Fitting an antibody to an Rrf2 family transcriptional regulator

How does an antibody grip a patch of helices and loops where acidic and basic side chains mingle with greasy ones? It must cover nonpolar surface while finding partners for the polar groups it buries. Here the target is an Rrf2 family transcriptional regulator from the PVC group. All complexes are modeled, and the binding outcomes are predictions drawn from them, not measurements.

Target: MRLSTKCHLGVRVMLELAGLASAETLTLRELAHRESTSEKYLWQVLNALTSSGLVRAARGAQGGYQLARPSHAINLKDIVFALDGPSKLVAALKIKNSERGVERVECEIWVQMEQAIVRYLEKFSLTELRERCDKHNQSPDYVI

Starting antibody Fv: VH: QVQLVQSGAELKKPGSSVKVSCKASGYTFNTFIFNWVKQAPGQGLEWIGRISYYRGTTHYNQDFKDKATLTVDKSTNTAYMELSSLRSEDTAVYYCARSDGDIIHDWGQGTLVTVSS VL: DIQMTQSPSTLSASVGDRVTITCKASENIKDYLSWYQQKPGKAPKLLIYGASKLRTGVPSRFSGSGSGTDFTLTISSLQPDDFATYYCGQGYSNPVTFGQGTKVEVK

Here is the predicted structure of the unmutated complex.
């Protein structure tokens, strides 16, 4: 499994939005500057996140973006699914219900692996991820 | 090491003002919120207000809107709370605390402000 | 303003006891409820957020439950380090408000 560049950017954008007060937003231009990316590319990411109900666009000409749900209620699975969709491991399930025992066992293994990945991603809320980022700033002598 | 380090204890006379500082360090993101909380001796926690680090946007508890003024200095990563027209009931420990959105995660060590004649 | 009412105000317990503290909000706050521990002379420490999510580094004997208006903090087997005052706090609506606190003390 490989996460797209859009997914990585989406995760970072969501982490930045998670720190905003309820009345605050960040504009497309501000987010693009912070992430050193084009507004056009970032707009595609924000559009997907908005369509998935993770981000809300503010009204008006100076509109911006904010989380649509609290940071503790949005996890890494939500973001990955919004931007990359469900795991492609299941795409090989064309052999599902095969009469060949070997093909059925292989399919079961891939389904179980996909389920394990999903459960792992669900563990990491935006709240948890921000805290983990802060803990990594406390690494040994060579991080500073 | 993420930290909120507050200025030291203050002894003040009634009618004066005080400015408490709170320096943040070790945080990865600059989209977070400073909160200020009062704890009078033997009492619970009372939220004074908050200030967004990034935008400087403030929100005050109505009970403190004429008492407290919140500011941020981004060049030093320091939040300030100024209490004006001090009275004896302002004697308390004052905490700064960081939140990500609506969750208060980290607290400073507290600053005792004592108001006496 | 959303009022947060904790009960009991004080409880006496022994090491090993199961301790339960309740917190009631005056209106629906969904799951925007946090629990804090405070020891004398120290700042509050976040234990639980989102009503039931345990902060990293907090012992698993602590758990939270509830949504809407009724919330519970449980300590499954009280340890010596757990004698402290506990506060609930809501982040659903400004102003942020806290319960009055529950002191857990040695029986």
């Amino acid at each position: 499994m490989r996460l797209s560049t859009k997914c990585h950017l989406g995760v970072r954008v969501m982490l930045e939005l998670a720190g905003l007060a309820s009345a605050e937003t960040l504009t497309l231009r501000e987010l693009a500057h912070r992430e050193s990316t084009s507004e056009k590319y970032l707009w595609q990411v924000l559009n997907a996140l908005t369509s998935s109900g993770l981000v809300r666009a503010a009204r008006g000409a100076q509109g911006g973006y904010q989380l649509a749900r609290p940071s503790h209620a949005i996890n890494l699975k939500d973001i990955v699914f919004a931007l990359d969709g469900p795991s492609k491991l299941v795409a090989a399930l064309k052999i599902k219900n095969s009469e060949r025992g070997v093909e059925r066992v292989e399919c079961e293994i891939w389904v179980q692996m996909e389920q394990a990945i999903v459960r792992y991603l669900e563990k990491f809320s935006l709240t948890e991820l921000r805290e983990r980022c802060d803990k990594h700033n406390q690494s040994p002598d060579y991080v500073i | 090491q993420v930290q909120l380090v507050q200025s030291g204890a203050e002894l003040k006379k009634p009618g004066s003002s005080v400015k408490v500082s709170c320096k943040a360090s070790g945080y990865t993101f600059n989209t977070f919120i400073f909160n200020w909380v009062k704890q009078a001796p033997g009492q619970g926690l009372e939220w004074i207000g908050r200030i967004s680090y990034y935008r400087g946007t403030t929100h005050y508890n109505q009970d403190f809107k004429d008492k407290a003024t919140l500011t941020v200095d981004k060049s030093t990563n320091t939040a300030y709370m100024e209490l004006s027209s001090l009275r004896s009931e302002d004697t308390a420990v004052y905490y700064c605390a960081r939140s990500d959105g609506d969750i208060i995660h980290d607290w400073g060590q507290g600053t005792l402000v004592t108001v006496s004649s | 303003d959303i009022q947060m009412t904790q009960s009991p105000s004080t409880l006496s317990a022994s090491v090993g006891d199961r301790v339960t503290i309740t917190c009631k909000a005056s209106e629906n706050i969904k799951d925007y409820l946090s629990w804090y521990q405070q020891k004398p002379g120290k700042a509050p420490k976040l234990l639980i957020y989102g009503a039931s999510k345990l902060r990293t580094g907090v012992p698993s004997r602590f758990s939270g439950s509830g949504s809407g208006t009724d919330f519970t903090l449980t300590i499954s087997s009280l340890q010596p380090d757990d004698f402290a005052t506990y506060y609930c706090g809501q982040g659903y609506s400004n102003p942020v408000t806290f319960g009055q606190g529950t002191k857990v003390e040695v029986k």

Numbering is sequential along each chain. Each step tests a substitution on the parent, the best design so far.

What does heavy T28D do in CDR-H1? The variant is predicted to bind far more weakly and is dropped. Heavy T28 packs against target C133 and hydrogen-bonds to its backbone and to target D134. The variant has no reliable pose, but aspartate would replace a hydroxyl donor with a negative charge beside an acid, a likely source of repulsion.

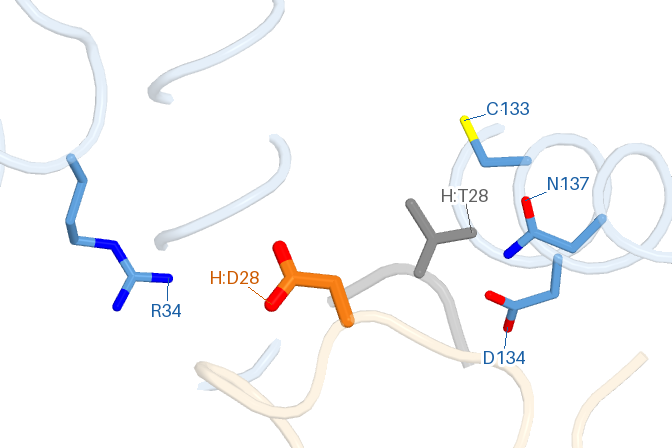
Heavy T28D is overlaid on the parent's pose near target C133, D134 and N137, with the old side chain gray, the new one orange and target residues blue. Each close-up shows one of several predicted models, with close polar atoms joined by dashes; the description keeps to bonds found in a majority of the models.

How does the framework substitution light Y49E fare? It is expected to reduce affinity sharply, so tyrosine stays. The ring rests on target H72 and T127. No trustworthy complex emerges with glutamate, which presumably cannot replace that broad packing surface.

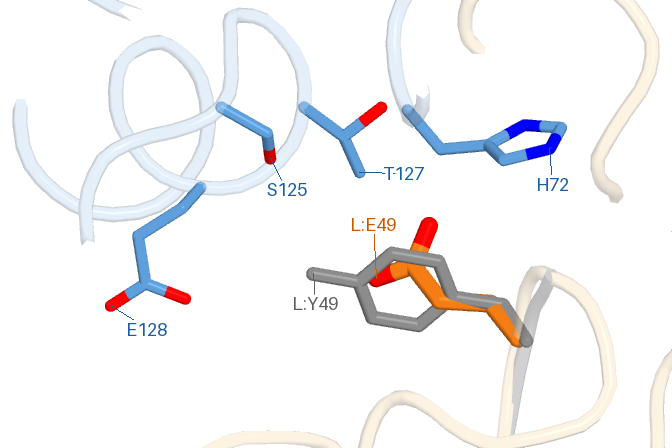
Light Y49E is overlaid on the parent's pose near target H72, T127 and E128.

What follows from heavy T31H in CDR-H1? Much weaker binding is predicted, and the parent stands. Heavy T31 nestles against target G19 and L20, hydrogen-bonding to target R130 and the backbone of target E16. The variant's placement is uncertain, but an imidazole may be too bulky for this niche.

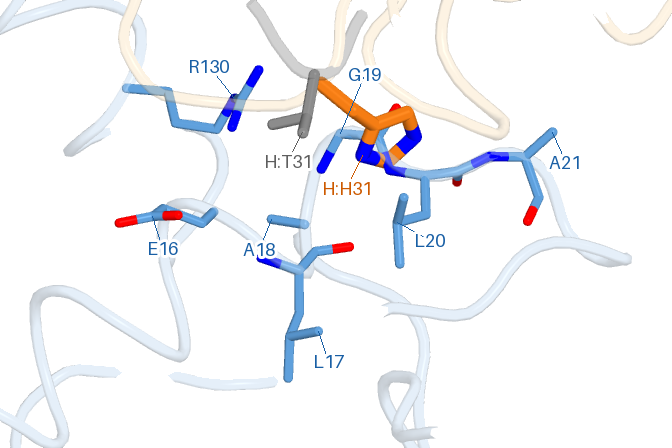
Heavy T31H is overlaid on the parent's pose near target E16, G19, L20 and R130.

What about heavy I33T, in the same loop? This design is predicted to bind more tightly and becomes the parent. Isoleucine packs against target A21, whereas threonine only grazes it. Meanwhile heavy Y54 gains contact with target L20, and light K53 leaves target H72. The smaller, more polar side chain may let neighboring loops settle better.

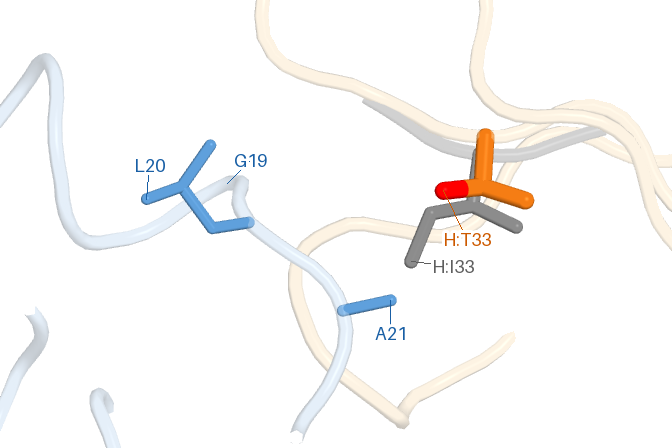
Heavy I33T is shown with target G19, L20 and A21.

Does heavy Y54W in CDR-H2 change anything? Predicted affinity is about the same, and tyrosine is retained. It lies against target L20, E24 and L26 and hydrogen-bonds to that glutamate. Tryptophan keeps only the L26 contact, while light K53 returns to target H72. Either ring seems able to cover the leucine.

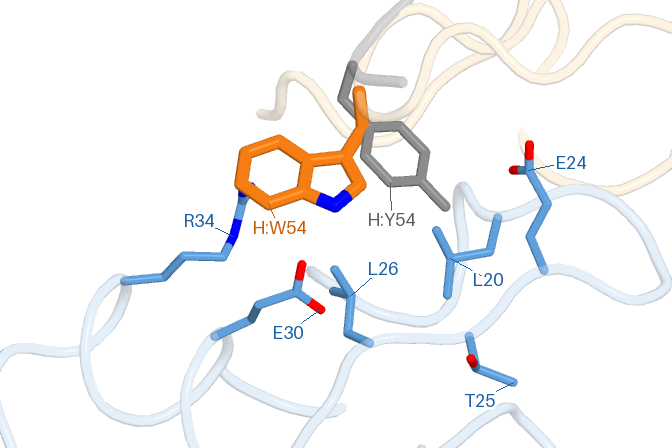
Heavy Y54W is shown with target L20, E24 and L26.

What happens with heavy D102Q in CDR-H3? The variant is expected to bind much more weakly and is set aside. Heavy D102 hydrogen-bonds to the backbone of target S22. The variant cannot be placed with confidence, but longer, neutral glutamine may fail to reproduce that close bond.

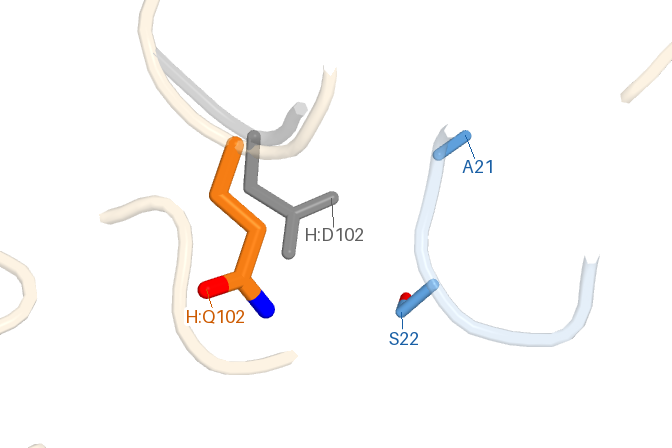
Heavy D102Q is overlaid on the parent's pose near target A21 and S22.

How does heavy T28N compare with the parent? It is predicted to reduce affinity greatly and is not kept. Threonine here packs on target C133 and hydrogen-bonds to target C133, D134 and N137, while the variant has no dependable pose. Since neutral asparagine fares poorly like aspartate, charge cannot be the whole explanation. Threonine's branched shape and hydroxyl placement probably matter.

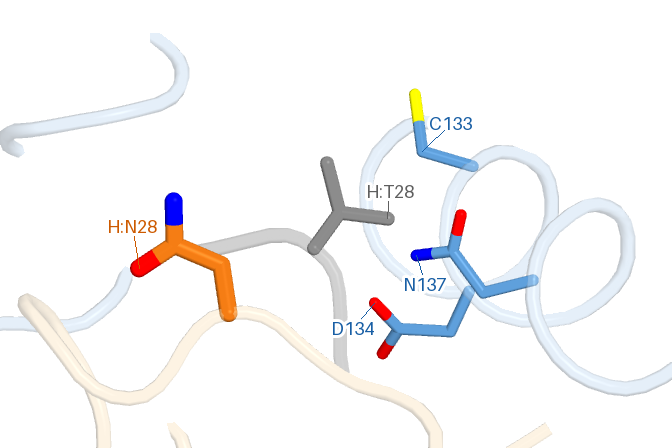
Heavy T28N is overlaid on the parent's pose near target C133, D134 and N137.

What is the effect of light N94T in CDR-L3? It is expected to enhance affinity and joins heavy I33T in the parent. Neither side chain steadily touches the target, so the contacts leave this gain unexplained.

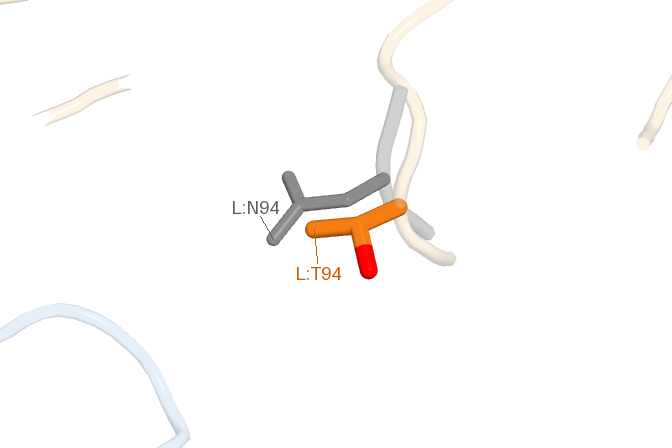
Light N94T is shown with no target residue close enough to draw.

What comes of light D31N in CDR-L1? Predicted binding hardly changes, and the parent keeps aspartate. The acid packs against target H72 and hydrogen-bonds to it, whereas the amide just brushes it. That bond apparently contributes little, perhaps because water can replace it.

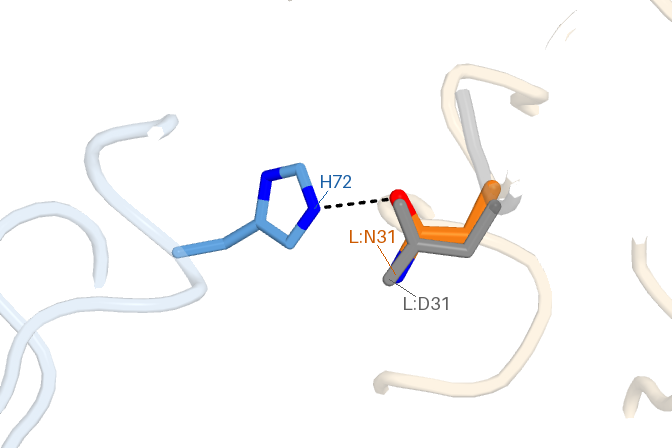
Light D31N is shown with target H72.

What does heavy T31H do on the present parent? It is again predicted to bind far more weakly and is discarded. This time a pose is available: histidine gives up threonine's contacts with target E16 and L20 and its side-chain bond to target R130. It lies against target L26 and R34 instead, hydrogen-bonding to the latter, and heavy F29 loses touch with target E16. The new contacts seem a poor trade for threonine's snug fit.

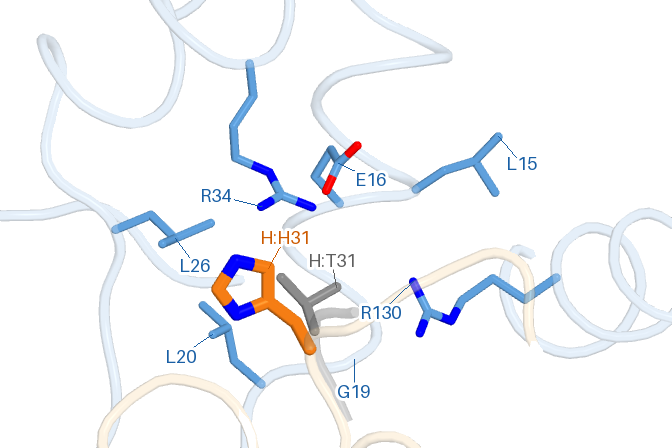
Heavy T31H is shown with target E16, L20, L26, R34 and R130.

How does heavy F29I in CDR-H1 turn out? Affinity is expected to stay roughly level, so phenylalanine remains. Isoleucine preserves packing on target L15, E16 and R130, loses target C133, and bonds through its backbone to target R130. Nearby hydrogen bonds reshuffle, with gains and losses. Hydrophobic bulk appears sufficient here without an aromatic ring.

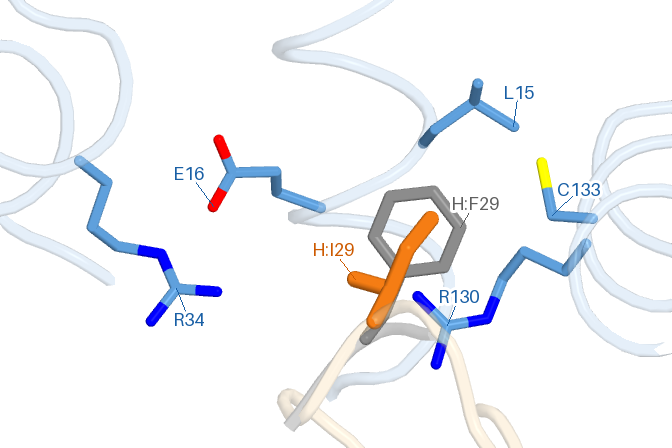
Heavy F29I is shown with target L15, E16, R130 and C133.

What does heavy R98Q in CDR-H3 bring? Far weaker binding is predicted, and arginine stays. Heavy R98 sits near the like charge of target R130, yet neutralizing it leaves no credible pose. The parent's contacts do not explain this. Arginine may support the loop or complement target D134, with which it forms a salt bridge in the starting design.

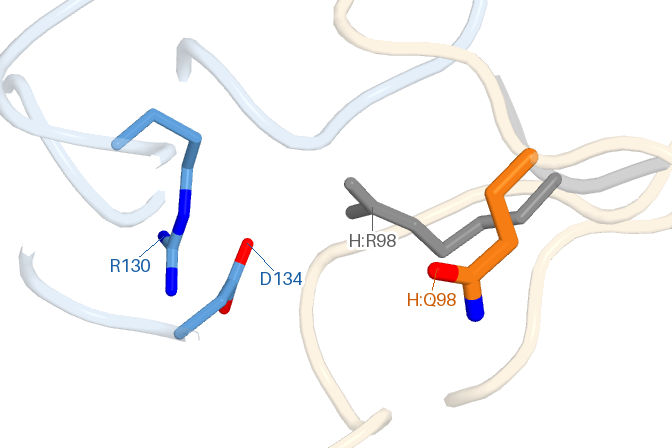
Heavy R98Q is overlaid on the parent's pose near target R130 and D134.

What results from heavy S52R in CDR-H2? It is expected to reduce affinity steeply and is not carried forward. Serine scarcely reaches target E24, while arginine packs against it and forms a salt bridge. However, heavy F29 loses its contact with target E16. The long side chain may disturb the overall seating more than the ion pair repays.

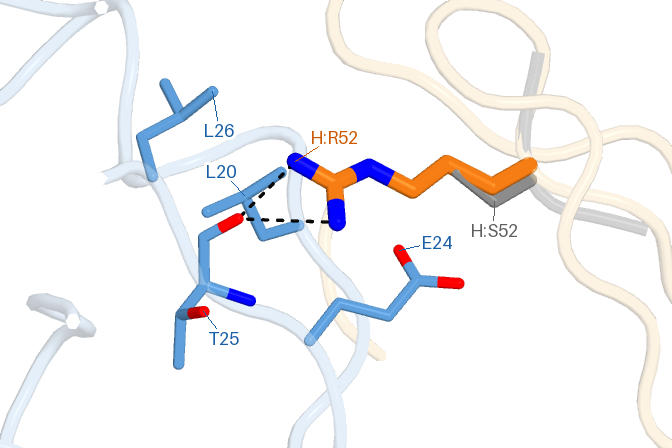
Heavy S52R is shown with target E24, T25 and L26.

And heavy S99G in CDR-H3? The variant is predicted to bind about as tightly as the parent, which is retained. Both residues only skim target G19. Heavy H105 gains packing on target E131 and heavy D100 moves away from the like charge of target D134, but heavy G101 loses a backbone bond to target A18. These shifts may cancel.

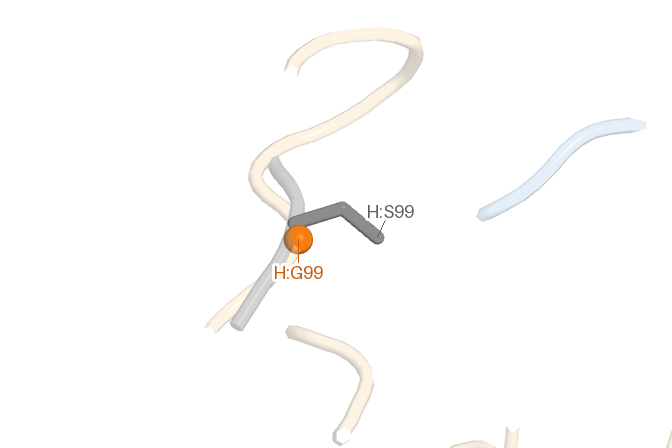
Heavy S99G is shown with no target residue close enough to draw.

The best design overall carries heavy I33T and light N94T. It has a confidently modeled interface and is predicted to bind far more tightly than the starting antibody.

Final design: VH: QVQLVQSGAELKKPGSSVKVSCKASGYTFNTFTFNWVKQAPGQGLEWIGRISYYRGTTHYNQDFKDKATLTVDKSTNTAYMELSSLRSEDTAVYYCARSDGDIIHDWGQGTLVTVSS VL: DIQMTQSPSTLSASVGDRVTITCKASENIKDYLSWYQQKPGKAPKLLIYGASKLRTGVPSRFSGSGSGTDFTLTISSLQPDDFATYYCGQGYSTPVTFGQGTKVEVK

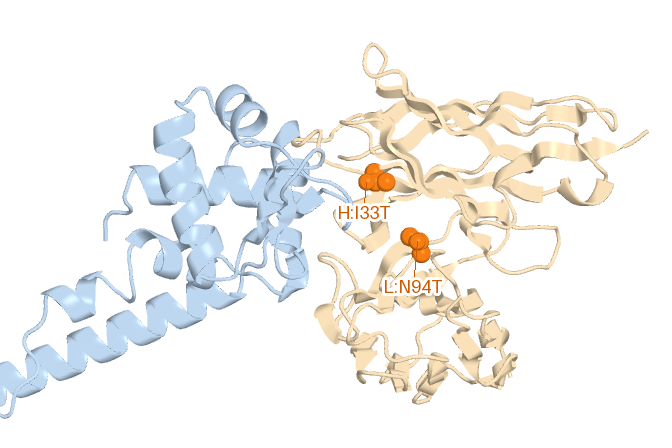
The whole final complex is shown with the target pale blue, the binder pale orange and side chains that differ from the start as orange spheres.

What does this target want from a binder? The predictions favor compact threonines at heavy 28 and 31, bonding to the target helix around R130 to N137 and to the backbone of target E16. Between them, heavy 29 suits a hydrophobic side chain against target L15. They also favor arginine at heavy 98, aspartate at heavy 102, tyrosine at light 49 over target H72 and T127, and either tested aromatic at heavy 54 on target L26. Modeled salt bridges join heavy R55 to target E24 and E30, heavy D100 to target R130, and light R55 to target E131, though no step tests them.

Threonine is preferred at heavy 33 and light 94 despite making little or no contact. The predictions argue against replacing the bonding threonines, swapping light Y49 for an acid, or adding bulk at heavy 31 or 52, even when it brings a new hydrogen bond or salt bridge.